# An antibody Fv against a MADF domain-containing protein

A lone aspartate stands out in this site, lying just past a short hydrophobic loop in a stretch otherwise rich in lysine and arginine. The target is a MADF domain-containing protein from Liparis tanakae, possibly just one domain of it.

Target sequence: MNAIEELLSEEVRRYEHLYNPSMAGYKDAQMASNSWREISSNVVLAVDLCLKMWRKLRDKYVREKKAILLPFVIAFLVGRTCI

Starting Fv: VH: QVQLQQSDAELVKPGASVKISCKASGYIFTFYTMHWAKQKPEQGLEWIGYITPLSGIAKYNEKFKGKATLTADKSSSTAYMQLNSLTSEDSAVYFCKRGFRDHWGQGTTLTVSS VL: DIQMTQSPASLSVSVGETVTITCRASENIDDDLAWYQQKQGKSPQLLVYAADSLADGVPSRFSGSGSGTQYSLKINSLQSEDFGSYYCQHDDITYQTFGGGTRLEIK

In silico complex, binder last:
Amino acid sequence: MNAIEELLSEEVRRYEHLYNPSMAGYKDAQMASNSWREISSNVVLAVDLCLKMWRKLRDKYVREKKAILLPFVIAFLVGRTCI
Amino acid sequence: QVQLQQSDAELVKPGASVKISCKASGYIFTFYTMHWAKQKPEQGLEWIGYITPLSGIAKYNEKFKGKATLTADKSSSTAYMQLNSLTSEDSAVYFCKRGFRDHWGQGTTLTVSS
Amino acid sequence: DIQMTQSPASLSVSVGETVTITCRASENIDDDLAWYQQKQGKSPQLLVYAADSLADGVPSRFSGSGSGTQYSLKINSLQSEDFGSYYCQHDDITYQTFGGGTRLEIK
């Protein structure tokens, strides 16, 4: 994982409501939008680039970790879809 | 509502340059990349490149390096594409598009003719 | 560069038929694939993004499928307003390539 991908991953982890269904603000469109704006600013990428790159990182992780993580990945994907 | 308003059709001579504009409204301009595509009559679409208005950094299809220059003005929420050293092969409709999904400009027809 | 091979180049069909258009990538594109419809003289309009996600307002008779290097757009029960040109696009963050297009005409 390159430096920008590591930075993006670290930033996304700060906003657990983007992917954890147990969090307050899960599926809250306004909170998600605000979080991606802050992530965008911190990594200096357009919001749409951040979203595209994050989807690719997540999908690569799923491919490499296989079905063992499928329930965890499903919860994560649902959080992403709400954005 | 998201709108992308492109500048009017252009009729120019070979060897000239042209600058096509794409004015964005209805969203935060720096949140999205701005893409450009070329479509010649009765032909398919060709991706030219995109600019990231937040950073001012552009990425280009190799085929269009040296032909196209992409810029953006954050204060006016306007993206620009300059085409240089025009030939008849540059005659086409040019579109701007917001980001990786929908919202296309209406197109700008460029006619290069002697 | 990733090449996108779209087929067929043209298709002549009747209203009510089911149509499938295919797009093959020269390498794995990880579902970075969109489908557009373009009516003559108009801008393209998004039908499907991320290979199988239907864009807002697009009728459910349209569906996308596929993964890896093979992708398809399916139109069930074709309507008269569905005639026009269709394009796939690989829409990666570093490079993008359109397929050659499919002209869908009334038989």

All structures and binding effects here are computed, not measured. Residues are numbered sequentially along each chain, not by an antibody scheme. Each candidate is built on, and compared with, the best design so far, called the parent sequence.

## CDR-H1, CDR-L3 and CDR-H2

Problem: If I introduce heavy I28->T/F31->D, does predicted binding go down?

Solution: No, it goes up, and this becomes the parent sequence. The starting Fv has no reliable placement on the target. Now, in CDR-H1, heavy T28 hydrogen-bonds to target R37, while heavy D31 forms a salt bridge with R37, rests against V47 and pairs backbone to backbone with V47 and D48. Polar groups plausibly suit the arginine better than the old hydrophobic ones, though neither mutation is tested alone.

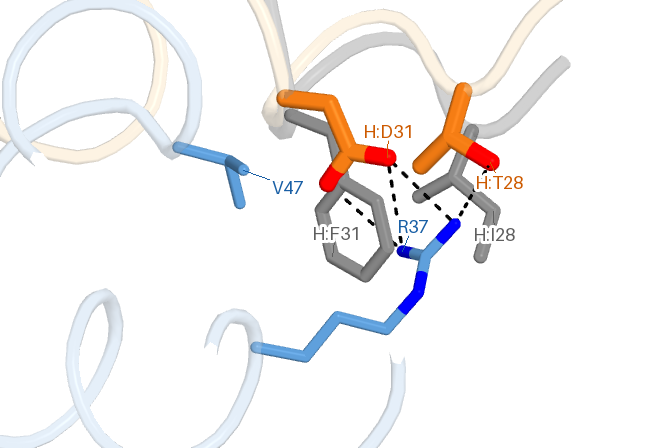
Heavy I28->T/F31->D beside target R37 and V47, with old side chains gray, new ones orange and target residues blue. Dashes in these pictures mark polar contacts in a single prediction; the description keeps to bonds found in a majority of the models.

Problem: What's the likely effect of light I93->E?

Solution: Likely no real change, so the parent sequence stays. In CDR-L3, the isoleucine lies against target L49, K52 and M53. Glutamate keeps M53 and adds a salt bridge to K56, which may just offset the lost packing.

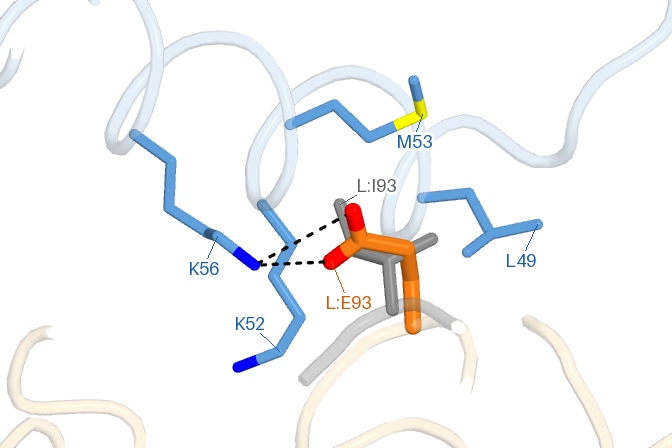
Light I93->E with target L49, K52, M53 and K56.

Problem: In which direction does heavy S55->F push predicted binding?

Solution: Upward, and the mutation is carried forward. Serine at this CDR-H2 position only grazes target V44, whereas phenylalanine covers V44 and L45. The gain probably comes from burying these hydrophobic loop residues under a ring large enough to reach them.

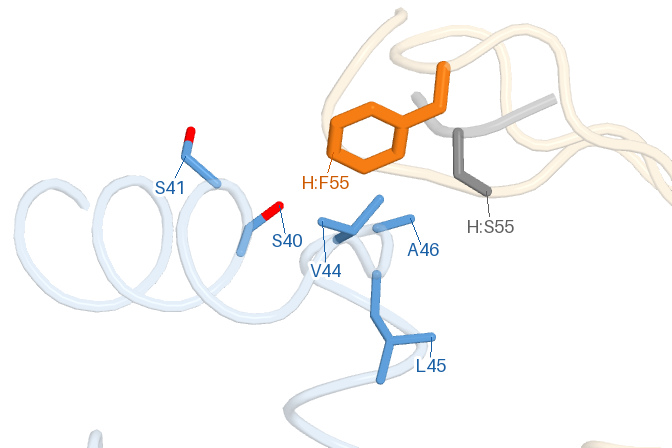
Heavy S55->F beside target V44, L45 and A46.

## The helix face around target D48 and K52

Problem: How would you summarise the binding consequence of heavy Y32->F/T33->A?

Solution: Reduced binding is predicted, and the candidate is dropped. Heavy F32 leans on target D48 as the tyrosine does. Heavy A33 keeps the backbone hydrogen bond to D48 but lacks threonine's side-chain bond to it and its packing on D48 and L49. Heavy F55 picks up target S41, while light I93 loses L49. Removing a hydroxyl partner from the aspartate is the likelier cost, though it is not isolated.

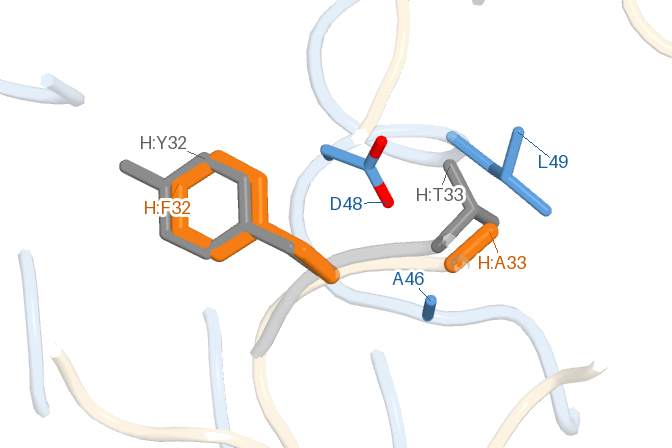
Heavy Y32->F/T33->A with target A46, D48 and L49.

Problem: If I introduce heavy F100->W/light I93->Q, does predicted binding go down?

Solution: Yes, it drops sharply, and neither is kept. In CDR-H3, heavy F100 sits on target L49 and K52. Tryptophan keeps K52, packs on D48 and hydrogen-bonds to its backbone, but leaves L49. Light Q93 only brushes the L49, K52 and M53 that isoleucine covers. Despite a new salt bridge from light D30 to target K56, uncovering L49 from both sides may be too costly.

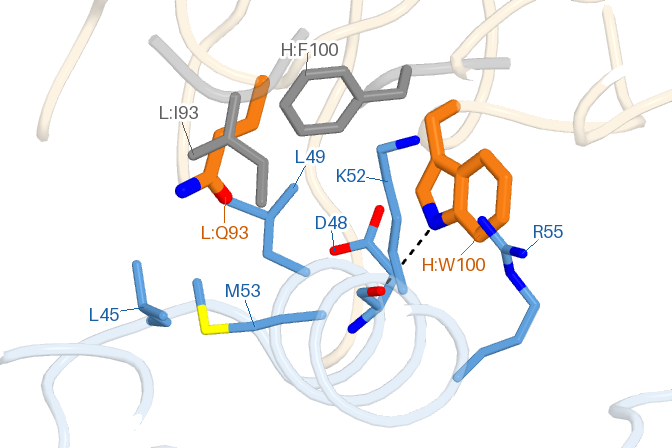
Heavy F100->W/light I93->Q around target D48, L49, K52 and M53.

Problem: What's the likely effect of heavy Y32->K/F55->T/F100->K?

Solution: Likely a large loss in binding, so the parent sequence stands. The original rings rest on target D48, on V44 and L45, and on L49 and K52, respectively. Without them, no dependable complex is predicted. Lost aromatic packing and added positive charge near a basic surface are both plausible causes, but there are no new contacts to inspect.

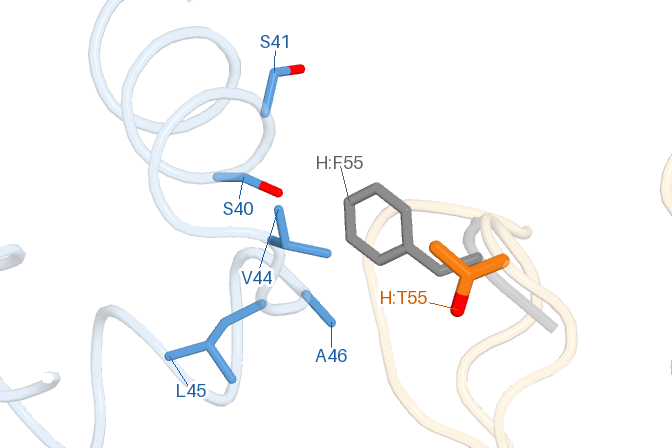
Heavy F55->T, with the candidate overlaid on the parent sequence's pose, near target V44, L45 and A46.

Problem: In which direction does heavy T52->S/light I93->T/T94->F push predicted binding?

Solution: Upward, and all three enter the parent sequence. Light T94 has no lasting contact, but phenylalanine there reaches target L45 and M53. Light T93 keeps L49 and K52 while giving up M53. In CDR-H2, heavy S52 only skims target A46 and L49, where threonine packs on A46, and heavy F100 gains contact with target D48. The new ring's hydrophobic coverage is an appealing explanation, but the credit belongs to the set.

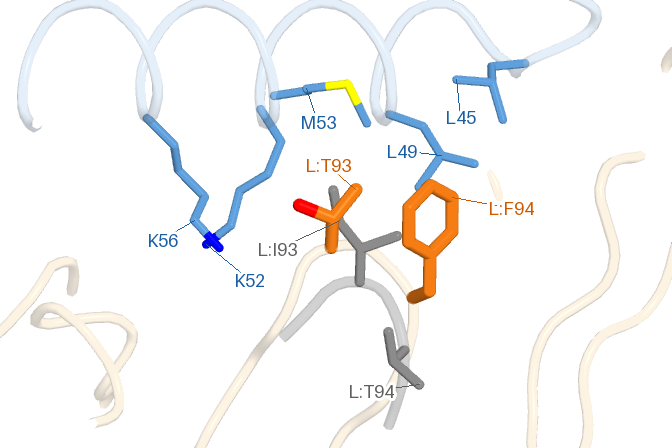
Light I93->T/T94->F with target L45, L49, K52 and M53.

## The rim of the site

Problem: How would you summarise the binding consequence of light S53->N?

Solution: Predicted binding is essentially unaltered, and the mutation is not adopted. Neither side chain at this CDR-L2 position makes lasting contact with the target, so the swap probably has little to act on.

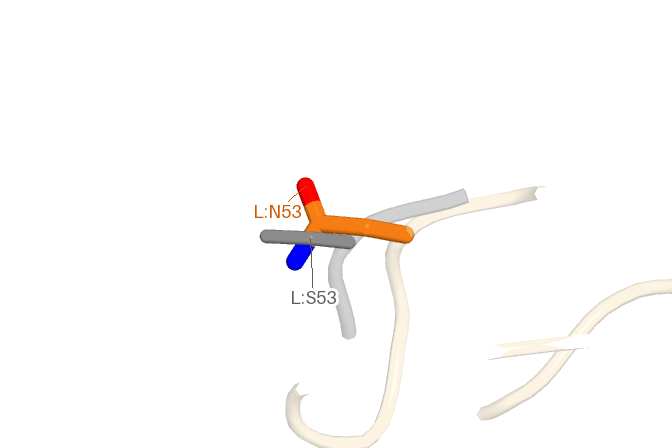
Light S53->N, with no target residue near enough to draw.

Problem: If I introduce heavy I57->T/R101->G, does predicted binding go down?

Solution: No, it holds steady, and the parent sequence is retained. Heavy I57 in CDR-H2 just grazes target V44, and heavy R101 in CDR-H3 lies near the similarly charged target R55. Neither replacement keeps a contact. Light F94 gains target L49 as light T93 loses K52. The apparent repulsion may be mild, or its relief may be cancelled by the other changes.

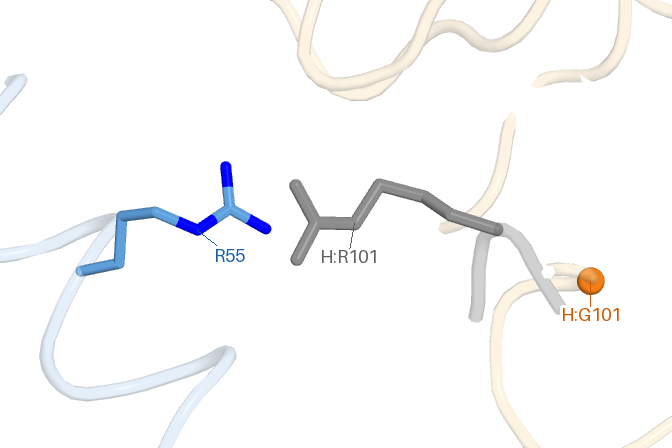
Heavy R101->G near target R55.

Problem: What's the likely effect of light D31->R?

Solution: Likely no real change, and it is left out. The aspartate in CDR-L1 has no consistent target partner, while arginine brings a positive charge near target R63. Long, flexible side chains at the rim can presumably accommodate such an encounter.

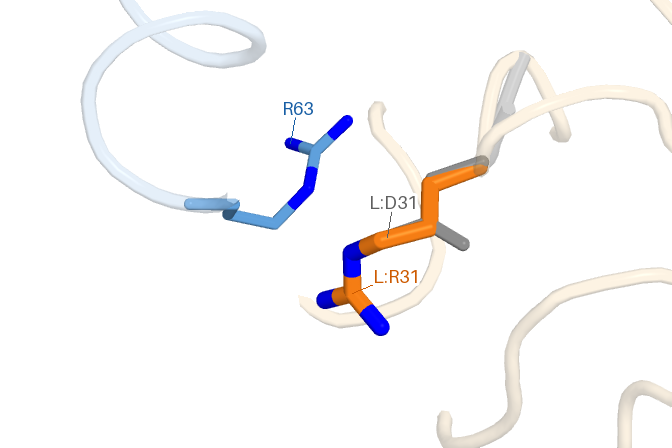
Light D31->R near target R63.

Problem: In which direction does heavy I57->T/R101->G/light S53->N push predicted binding?

Solution: Nowhere; it stays put, as does the parent sequence. The light touch on target V44 and the charge near R55 disappear again, light T93 again loses target K52, and none of the new residues engages the target. Combining these neutral changes reveals no hidden benefit.

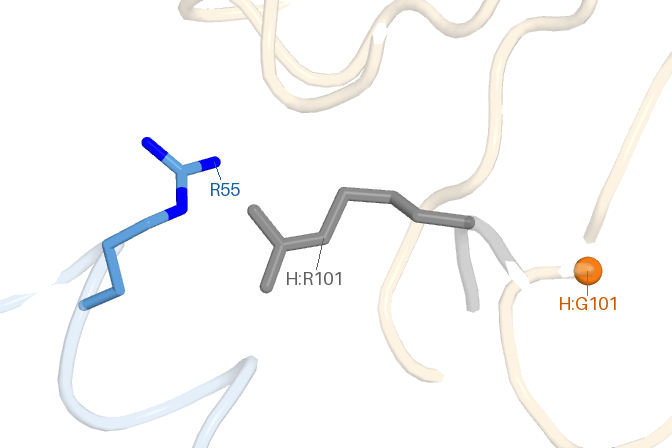
Heavy R101->G beside target R55.

## Contacts from target R37 to K56

Problem: How would you summarise the binding consequence of heavy D31->N/F55->I/light D92->Y?

Solution: Greatly reduced binding is predicted, and the candidate is set aside. Heavy N31 trades the salt bridge to target R37 for hydrogen bonds to S33 and R37, and loses the backbone pairing with V47. Heavy I55 holds target V44 and L45 but not S41, which the parent sequence's ring reaches. In CDR-L3, light Y92 gives up the salt bridge to target K56 and only grazes K52.

Heavy T28 also loses target R37, and light T93 loses L49. New contacts from heavy S52, heavy L54 and light D30 evidently do not compensate. Removing acidic partners at both ends of the site may explain the fall, but the mutations cannot be separated.

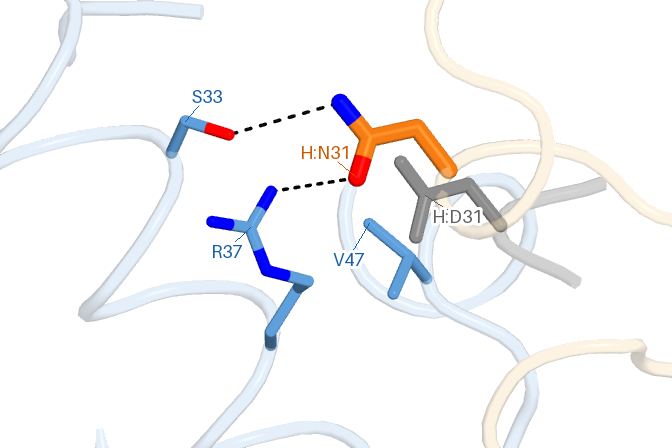
Heavy D31->N with target S33, R37 and V47.

Problem: If I introduce heavy F55->Q/I57->F, does predicted binding go down?

Solution: Yes, it drops, and both are discarded. Heavy Q55 still lies against target V44 and L45 and hydrogen-bonds to the backbone of V44 and A46, but loses S41. Heavy F57 finds no partner, where isoleucine grazes V44. Heavy Y50 and light T93 leave target L49 as light F94 reaches it. The added hydrogen bonds seem not to repay the lost packing.

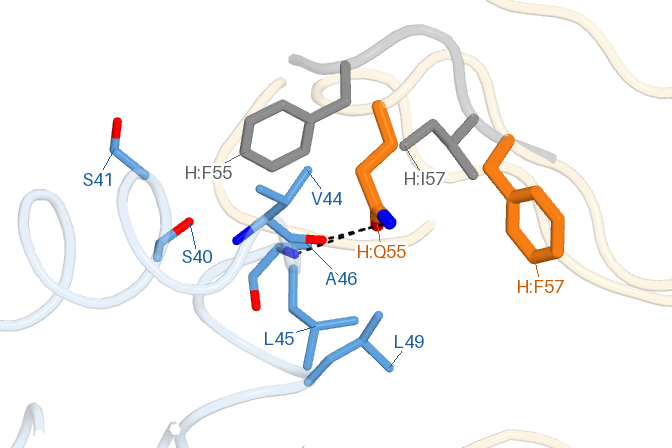
Heavy F55->Q/I57->F near target S41, V44, L45, A46 and L49.

Problem: What's the likely effect of heavy F55->S?

Solution: Likely a loss in binding, so phenylalanine stays. Its coverage of target S41, V44 and L45 shrinks to a glancing touch on V44. Heavy L54 picks up L45, but light F94 loses it and light T93 loses target L49. This lone reversal mirrors the earlier gain, supporting the ring's role on the loop.

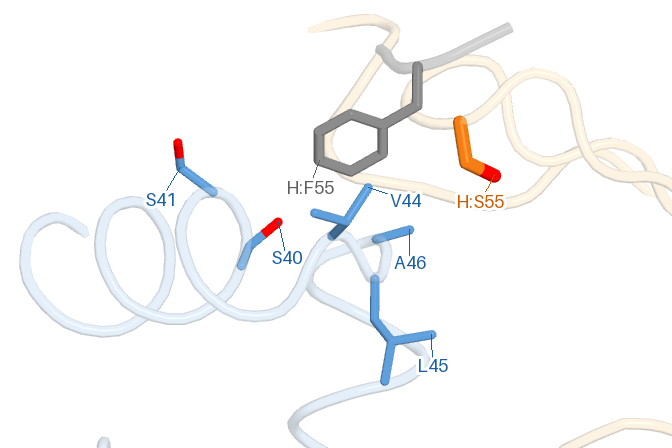
Heavy F55->S beside target S41, V44 and L45.

Problem: In which direction does heavy T28->S push predicted binding?

Solution: Nowhere to speak of, and threonine is retained. Its hydrogen bond to target R37 fades to slight contact with serine. That bond therefore looks dispensable, perhaps because heavy D31 also engages the arginine.

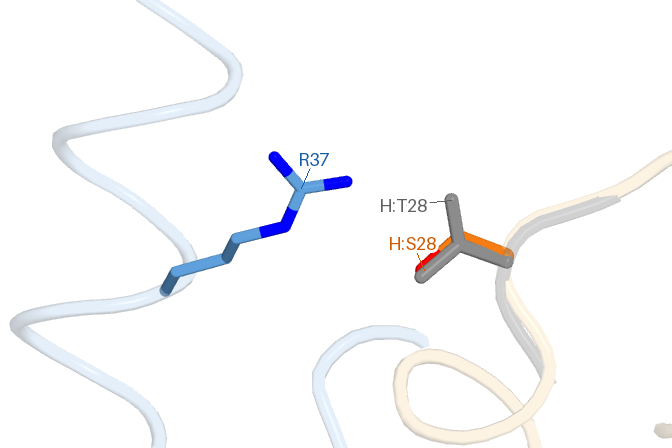
Heavy T28->S next to target R37.

Problem: How would you summarise the binding consequence of heavy T33->N/light D91->W?

Solution: Strongly reduced binding is predicted, and the parent sequence is kept. Heavy T33 hydrogen-bonds to target D48 and packs on D48 and L49, while asparagine only brushes these and A46. In CDR-L3, light D91 holds target K52 by a salt bridge and a backbone hydrogen bond, but tryptophan scarcely meets it. Heavy Y50, light D92 and light T93 also lose contacts, though light F94 gains target L49. Either mutation could be loosening the centre of the interface.

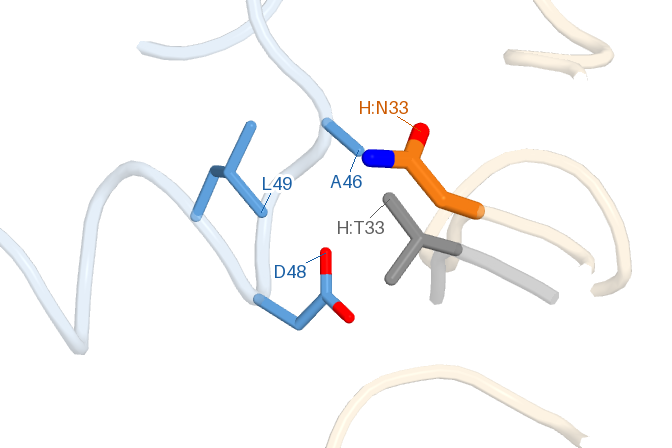
Heavy T33->N with target A46, D48 and L49.

## What the target wants

The best design overall carries heavy I28->T/F31->D/T52->S/S55->F and light I93->T/T94->F. Its predicted binding is far better than the start's, with moderate confidence in the modelled interface.

Final Fv: VH: QVQLQQSDAELVKPGASVKISCKASGYTFTDYTMHWAKQKPEQGLEWIGYISPLFGIAKYNEKFKGKATLTADKSSSTAYMQLNSLTSEDSAVYFCKRGFRDHWGQGTTLTVSS VL: DIQMTQSPASLSVSVGETVTITCRASENIDDDLAWYQQKQGKSPQLLVYAADSLADGVPSRFSGSGSGTQYSLKINSLQSEDFGSYYCQHDDTFYQTFGGGTRLEIK

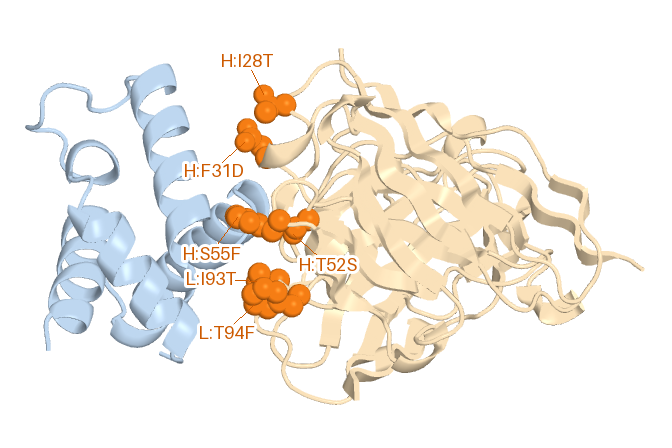
The final complex, with the target pale blue, the binder pale orange and side chains that differ from the start as orange spheres.

The predictions favor an aromatic ring at heavy 55 over target S41, V44 and L45, the best-isolated lesson here. They also favor designs with light F94 on target L45 and M53, and with target L49 covered by heavy Y50, heavy F100 and light T93. Target D48 appears to want the compact hydroxyl-bearing heavy T33, with heavy Y32 packed alongside.

Around this core, the favored designs meet basic residues with acids: heavy D31 at target R37, light D91 at K52, light D92 at K56, and light D32 at both lysines. Most of this evidence comes from combined mutations, and light D32 is never varied.

The predictions argue against trading the heavy-chain rings for polar or basic residues, uncovering target L49, or removing those acids or heavy T33. The changes tried at heavy 57 and 101 and light 31 and 53 can be neutral, as is serine at heavy 28, but none brings a predicted gain.